# Side chains at the helix and strand surface of an endonuclease domain-containing protein

A tryptophan, set in a helix among small alanines, is the most distinctive residue of this site on an endonuclease domain-containing protein from Pseudomonadota. The binder was a helical miniprotein of 74 residues. Nothing was tested at the bench: all structures and effects on binding are a model's predictions.

Target sequence: MNLRERAKTLRKHQTEAEQRLWYFLRAHRFMNLKFKRQEPIGSYIVDFVCHTHQLIIEADGGQHAENMAYDQTRDAWLAAQGFTMMRFWNNEILQQTDAVLEKIRLAVEGFALSSAAALSPAPLPKGEGEQQQV

Starting binder: QEPNYFYYNIQLAPIVRAARRSFLRGGLSGGATEAVKRLYKRATKSMSPEQRKRFKKRIKLIMKILLEQRRARQ

The predicted pose of the binder on its target:
């Protein structure tokens, strides 16, 4: 089964948590962002991705813990491509949906702040007049 | 309390971006790595020892991938 056929199959069998999160993310409902579900990236399939912010969101039912080495390699490869990974437990998504959405909102807003080094007392000088990096 | 995937992964992106730009040129030496070191230090300041260990392991894997990608382009 090729990657596209696997992605189509995964879309048919999404968990309740994935369906709950997709309800809020689809159709630009969340911050006017476009998310895709069960999207192939490289040799991997991700639950949800917003390409504008290179943000990947995944629901975790526990099976990733069983394949920790594979998950670490996959996550590292996706991060090396520039993606940011967020994972939420299925019960978090189902029982604390508003908190999950708020964390995603903070991530989207924090990308702009993190680029300006909001976590450092000495801000990273990026894009301000004298910057030569891009 | 479980690790905060949101906070943990948000801190990773700036480090990887800095590394992609210039880390592979100078390896771990030179001024190009100073931004990576600063960002890493900031990101790990609020982490528990176990969170820090996991974060460092992921950074090492990502750096290995970046190095392999650079070598493949030569």
């Amino acid at each position: 089964m090729n990657l596209r056929e696997r992605a189509k199959t995964l879309r048919k069998h999404q968990t309740e948590a994935e369906q709950r999160l997709w309800y809020f993310l689809r159709a630009h409902r969340f911050m006017n962002l476009k998310f895709k579900r069960q999207e192939p990236i490289g040799s991997y399939i991700v639950d949800f991705v917003c390409h504008t912010h290179q943000l990947i969101i995944e629901a975790d039912g526990g099976q990733h813990a069983e394949n920790m080495a594979y998950d670490q390699t996959r996550d590292a490869w996706l991060a090396a491509q520039g993606f940011t990974m967020m994972r939420f437990w299925n019960n978090e998504i189902l029982q604390q949906t508003d908190a999950v959405l708020e964390k995603i909102r903070l991530a989207v807003e924090g990308f702009a702040l993190s680029s300006a080094a909001a976590l450092s007392p000495a801000p990273l000088p990026k894009g301000e007049g004298e910057q030569q990096q891009v | 309390q479980e690790p905060n995937y949101f906070y943990y992964n948000i801190q990773l992106a700036p480090i990887v971006r800095a590394a992609r730009r210039s880390f592979l040129r100078g390896g771990l030496s030179g001024g190009a790595t100073e931004a990576v070191k600063r960002l890493y230090k900031r990101a790990t300041k609020s982490m528990s020892p176990e969170q820090r260990k996991r974060f460092k392991k992921r950074i090492k894997l990502i750096m290995k991938i970046l190095l392999e990608q650079r070598r493949a382009r030569q």

Initially, the binder's third helix lay against the target helix bearing Trp77, with Leu61, Ile62, Ile65 and Leu66 together covering Ala76, Ala79 and Ala80. The binder's first helix placed Tyr5, Phe6 and Asn9 along the target strand from Met85 to Arg87, and Ile10 against target Phe111. Each variant below mutated the incumbent, the best binder up to that point.

## Phenylalanine 6 to arginine, glutamine 11 to alanine, arginine 38 to glutamine, isoleucine 62 to lysine

This variant was predicted to bind far worse, and could not be placed reliably. Phe6 had rested on target Met86 and Ala107, and Ile62 on target Ala76, Ala79 and Ala80. Putting charges on both nonpolar patches probably mattered more than the other mutations, at positions with little or no contact.

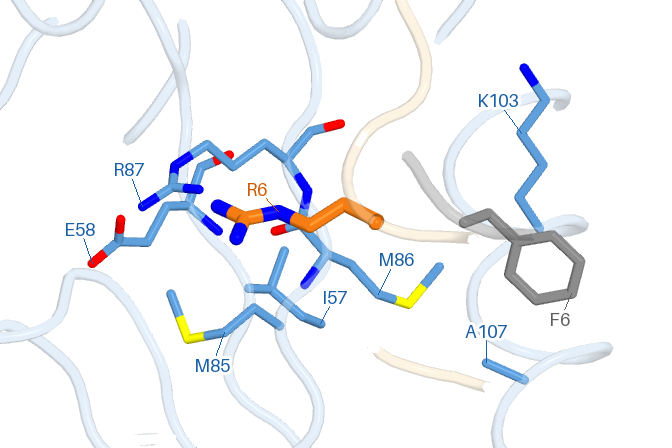
Phenylalanine 6 to arginine, overlaid on the earlier pose near target Met86 and Ala107, with the old side chain gray, the new orange and target residues blue. In every panel, a dashed line is a polar contact in that particular model; the discussion ignores those that don't recur across predictions.

## Alanine 13 to glutamine, glycine 30 to lysine

The pair was predicted to be helpful and became the incumbent. Ala13 had made no lasting contact, whereas Gln13, in a shifted pose, hydrogen-bonded to the backbone of target Ala79 and Phe83 and lay against Gly82, Phe83 and Thr84. An amide on a longer side chain suits the exposed backbone where a helix ends. Position 30 stayed off the interface, making Gln13 the likelier cause.

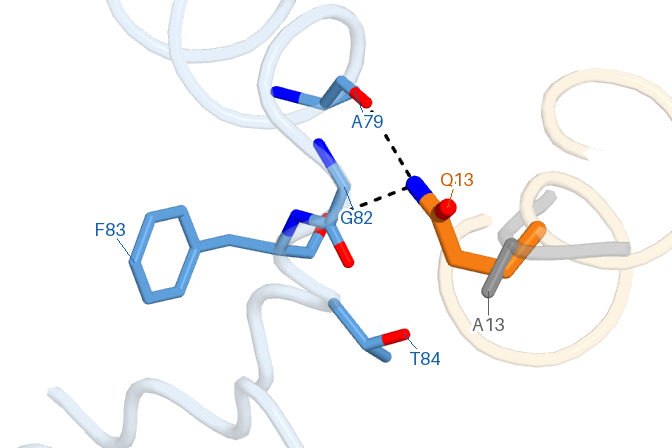
Alanine 13 to glutamine, beside target Ala79, Gly82, Phe83 and Thr84.

## Arginine 58 to isoleucine, isoleucine 65 to asparagine

The result was inferior by the score. Ile65 had spanned target Ala76, Trp77 and Ala80; the polar Asn65 lost Ala76, which the new Ile58 only grazed. The binder moved and Gln13 lost both backbone bonds, losses that new contacts elsewhere apparently did not repay.

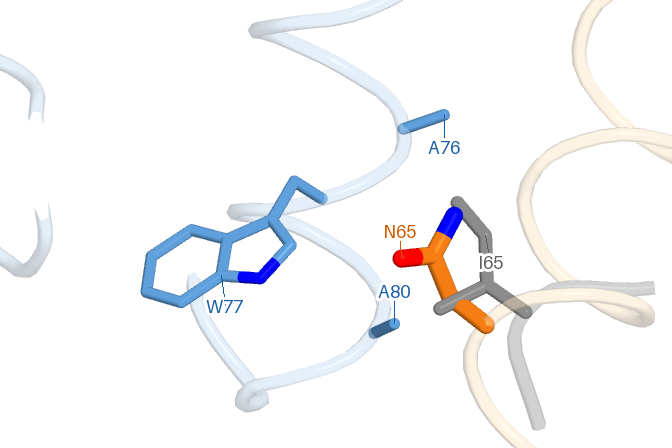
Isoleucine 65 to asparagine, with target Ala76, Trp77 and Ala80.

## Tyrosine 5 to leucine, arginine 17 to histidine, arginine 21 to methionine, glutamine 69 to aspartate

Together these were predicted to be harmful. Leu5 still lay against target Arg87, and position 21 remained out of contact. However, the shorter His17 and Asp69 gave up hydrogen bonds to target Ser114 and Gln81, respectively, and Gln13 again lost its backbone bonds as the pose shifted. The thinner polar network may explain the decline.

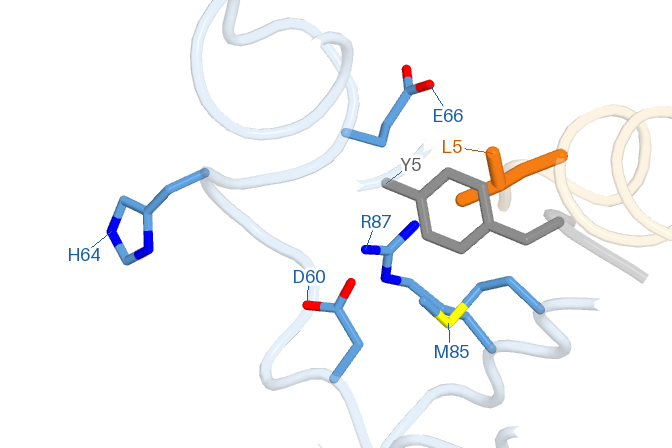
Tyrosine 5 to leucine, near target Met85 and Arg87.

## Tyrosine 7 to glutamate, serine 29 to glycine, alanine 35 to glutamate, arginine 52 to glutamine

These mutations were predicted to be harmless but brought no gain, so the incumbent stayed. None of the positions held a steady target contact before or after, which probably explains their tolerance of changes in charge.

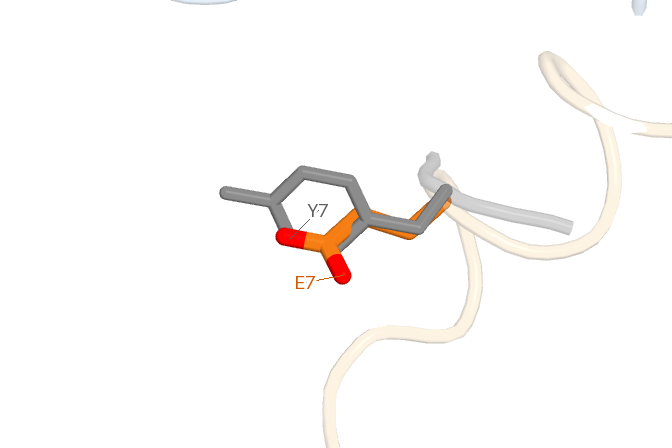
Tyrosine 7 to glutamate, with no target residue close enough to draw.

## Phenylalanine 6 to tryptophan, isoleucine 10 to leucine, arginine 20 to glutamate, isoleucine 65 to tyrosine

The model predicted worse binding. Trp6 kept target Met86 and Lys103 and added Phe88, while Leu10 retained target Ala107 and Phe111. Glu20 lost arginine's faint contact with target Ala80 through Gly82, and Tyr65 lost Ala80. The larger rings or the reversed charge may have displaced the binder, but their effects could not be separated.

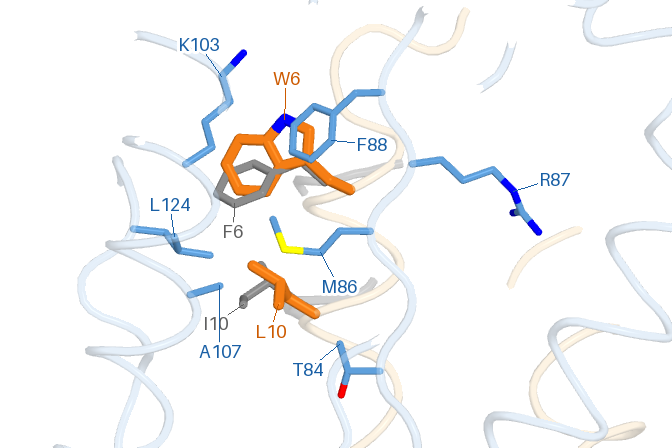
Phenylalanine 6 to tryptophan and isoleucine 10 to leucine, near target Met86, Phe88, Lys103 and Ala107.

## Proline 14 to aspartate, arginine 21 to histidine, lysine 57 to tyrosine, glutamine 69 to lysine

This set was far inferior by the score and yielded no dependable pose. Gln69 had hydrogen-bonded to target Gln81, and lysine, which can only donate such bonds, may have been a poor substitute. Pro14 and Lys57 had merely brushed the target and Arg21 had no steady contact, so the size of the drop remained unexplained.

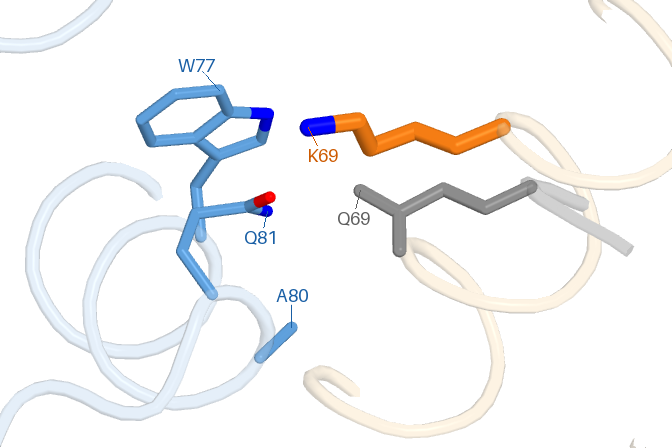
Glutamine 69 to lysine, overlaid on the earlier pose near target Trp77, Ala80 and Gln81.

## Phenylalanine 6 to alanine, arginine 20 to glutamine

This variant was predicted to bind worse. In the shifted pose, Ala6 touched target Met86 and Phe88 but not Lys103, and Gln20 lost arginine's light contact near target Ala80. A methyl group buries much less surface than a phenyl ring, a plausible part of the cost.

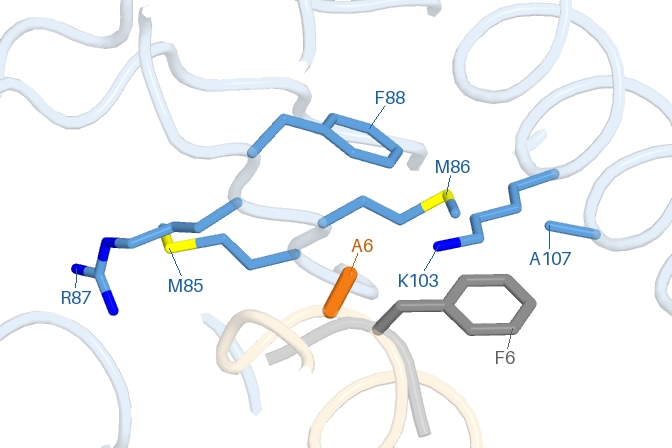
Phenylalanine 6 to alanine, with target Met86, Phe88 and Lys103.

## Phenylalanine 6 to tyrosine, isoleucine 62 to tyrosine

The two tyrosines were predicted to be very harmful, leaving the binder's placement uncertain. Phe6 had contacted target Met86 and Lys103, and Ile62 the three target alanines. A buried hydroxyl at the first site or excess bulk at the second could have been responsible.

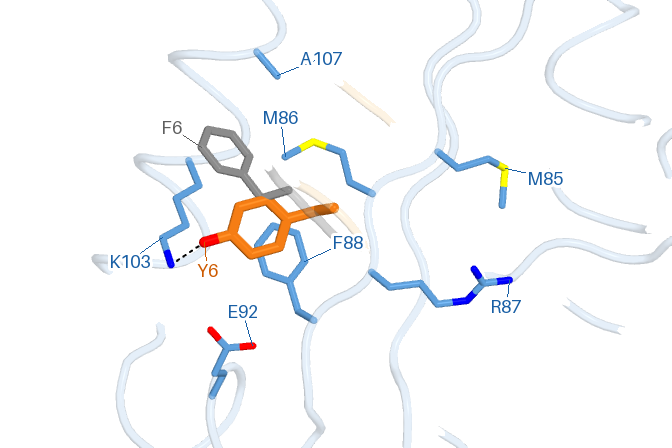
Phenylalanine 6 to tyrosine, near target Met86, Phe88 and Lys103.

## Arginine 20 to methionine, leucine 61 to phenylalanine

Predicted binding was far worse, and no trustworthy pose emerged. Leu61 had sat on target Ala76, where a rigid ring may fit poorly between closely packed helices. Methionine also removed the charge that Arg20 had held near the end of the target helix.

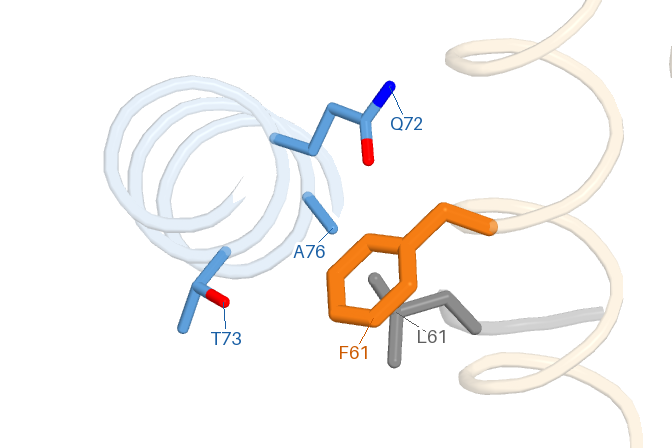
Leucine 61 to phenylalanine, beside target Gln72, Thr73 and Ala76.

## Proline 3 to isoleucine, tyrosine 7 to glutamate, asparagine 9 to glutamine, phenylalanine 23 to methionine

This variant was superior by the score, and all its mutations were carried forward. Asn9 had hydrogen-bonded to the backbone of target Met85, yet Gln9 only skimmed Thr84 and Met85. The other positions stayed off the interface. Binder Arg58 settled against target Ala76 as the pose shifted, but the contacts offered no clear reason for the gain.

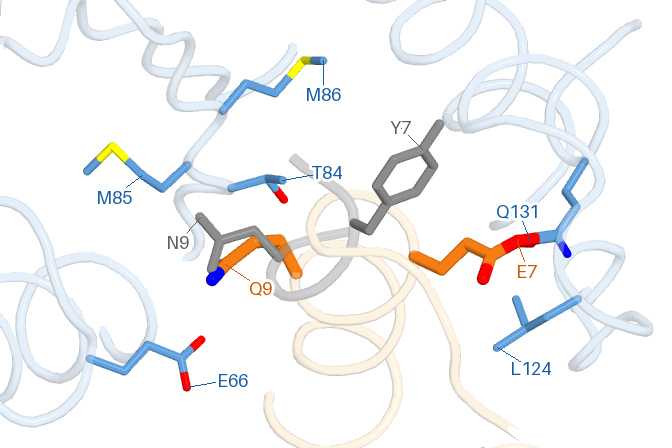
Asparagine 9 to glutamine and tyrosine 7 to glutamate, with target Thr84, Met85 and Met86.

## Asparagine 4 to tyrosine, lysine 45 to arginine, leucine 61 to isoleucine, isoleucine 65 to valine

The combination was predicted to bind far worse. Ile61 kept target Ala76, but the shorter Val65 lost it, as did binder Arg58. Tyr4 only grazed target Gln72 and Met85, and position 45 stayed clear. Poorer coverage of Ala76 may have contributed, suggesting that shape mattered even among aliphatic side chains.

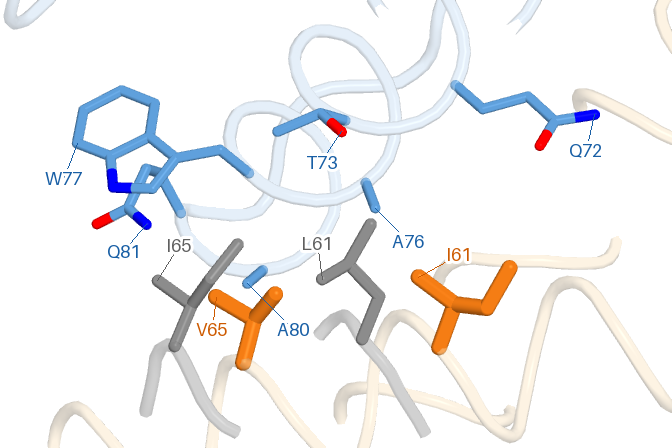
Isoleucine 65 to valine and leucine 61 to isoleucine, against target Ala76, Trp77 and Ala80.

## Glutamine 13 to phenylalanine, arginine 20 to isoleucine, isoleucine 62 to leucine, glutamine 69 to serine

These mutations were predicted to be severely harmful, with no reliable pose. Gln13 had bonded to the backbone of target Ala79 and Phe83, and Arg20 to that of Ala80. Neither nonpolar replacement could make those bonds, a likely cause. The effects of reshaping Ile62 over the target alanines and shortening the lightly engaged Gln69 remained unknown.

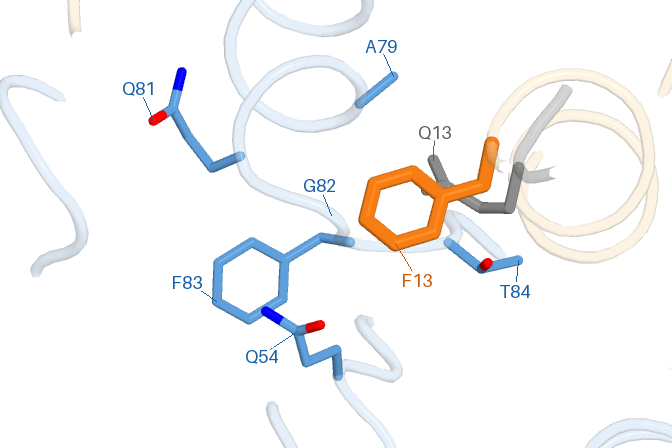
Glutamine 13 to phenylalanine, overlaid on the earlier pose near target Ala79, Gly82 and Phe83.

## Glutamate 2 to isoleucine, glutamine 69 to tryptophan

By the score, this pair was far inferior. Gln69 had lightly touched target Trp77 and Gln81, whereas Trp69 found no steady partner, and position 2 had none either way. As the binder moved, Tyr5 gained hydrogen bonds to target Asp75 and Arg87, but Phe6 lost target Ala107. These changes only partly accounted for so large a fall.

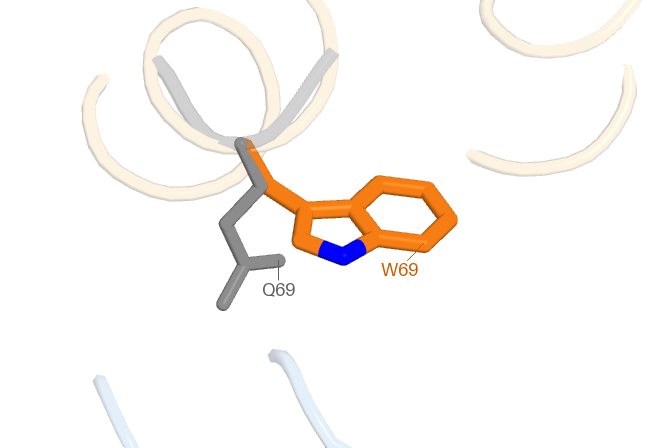
Glutamine 69 to tryptophan, with the old binder overlaid on the new pose and no target residue close enough to draw.

## Isoleucine 10 to leucine, leucine 66 to valine

The variant was predicted to bind better and replaced the incumbent. Leu10 added target Ala107 to the Phe111 contact of Ile10, and Val66 kept target Ala80. Binder Phe6 gained target Lys103 and Gln13 settled against target Phe83, although Arg58 left Ala76. The first helix may have seated more closely, but neither mutation could be credited alone; Leu10 had also appeared in an inferior variant.

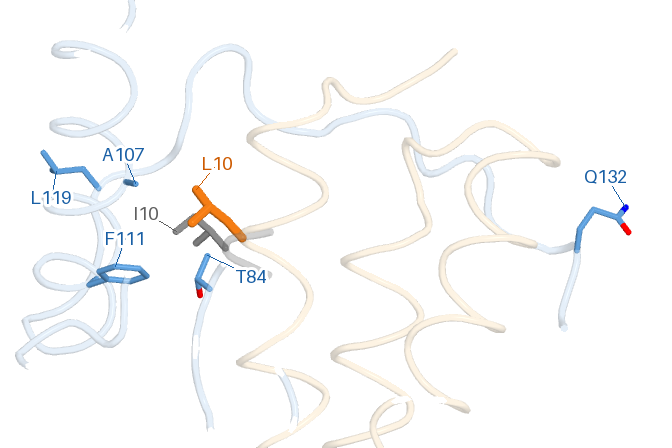
Isoleucine 10 to leucine, near target Ala107 and Phe111.

## Glutamine 9 to leucine, leucine 10 to isoleucine, tyrosine 40 to phenylalanine, leucine 61 to tyrosine

Much worse binding was predicted. Leu9 made firmer contact than glutamine, on target Thr84 and Met86. Ile10 kept target Phe111, traded Ala107 for Gly110 and formed a backbone hydrogen bond with Ser114. Position 40 stayed clear. Tyr61 remained on target Ala76, but its bulk may have driven the shift in which Tyr5 lost its bond to the backbone of target Arg87.

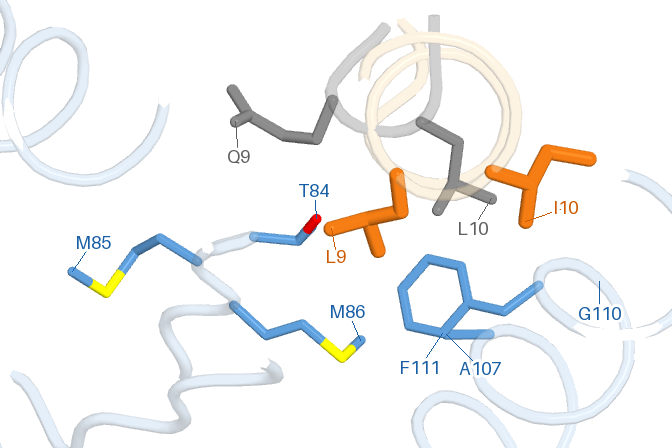
Leucine 10 to isoleucine and glutamine 9 to leucine, with target Thr84, Met86, Gly110 and Phe111.

## Tyrosine 5 to phenylalanine, alanine 35 to glutamate

This pair was predicted to be harmful. Phe5 lay against target Arg87 but lacked tyrosine's hydrogen bond to its backbone, while binder Gln9 gained contact with target Met85. Glu35 was off the interface and had been part of a neutral variant, so the missing hydroxyl was the likelier cause.

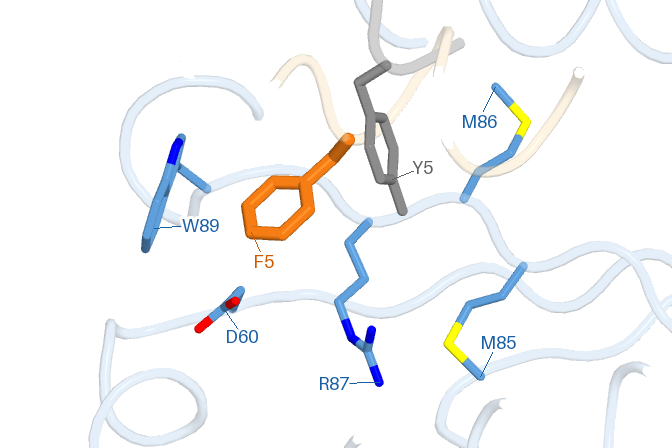
Tyrosine 5 to phenylalanine, near target Met85, Met86 and Arg87.

## The final design and what the target favors

The best design was the variant that introduced Leu10 and Val66, which also inherited Gln13, Lys30, Ile3, Glu7, Gln9 and Met23. It was predicted to bind far better than the starting binder, with a confidently modelled interface.

Final binder: QEINYFEYQLQLQPIVRAARRSMLRGGLSKGATEAVKRLYKRATKSMSPEQRKRFKKRIKLIMKIVLEQRRARQ

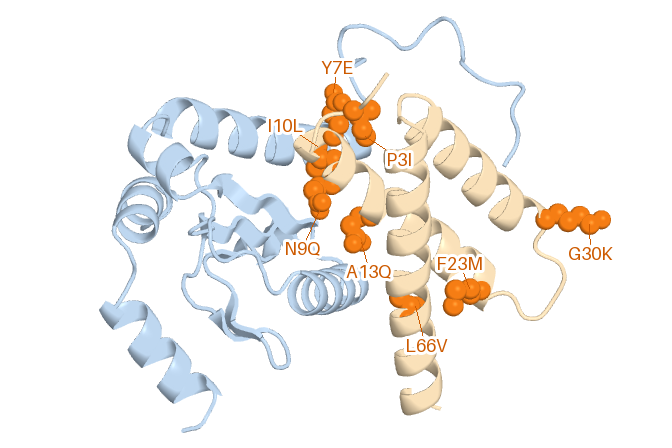
The final complex, with the target pale blue, the binder pale orange and side chains that differ from the start as orange spheres.

The predictions favored two nonpolar patches. On one, binder Phe6 covered target Met86, Lys103, Leu106 and Ala107, with Leu10 on Ala107 and Phe111. On the other, the aliphatic Leu61, Ile62, Ile65 and Val66 covered the target's helical alanines, and Ile65 also met Trp77.

Around these patches, the predictions favored side chains able to hydrogen-bond: binder Gln13 to the backbone of target Ala79 and Phe83, Tyr5 to that of Arg87, Arg20 to that of Ala80, and Gln69 to target Gln81.

They argued against charge at binder positions 6 and 62, aromatic rings at 61, 62 and 65, shorter side chains at 6 and 65, and replacement of those hydrogen-bonding residues. Because mutations always came in groups, these preferences are inferences about each position.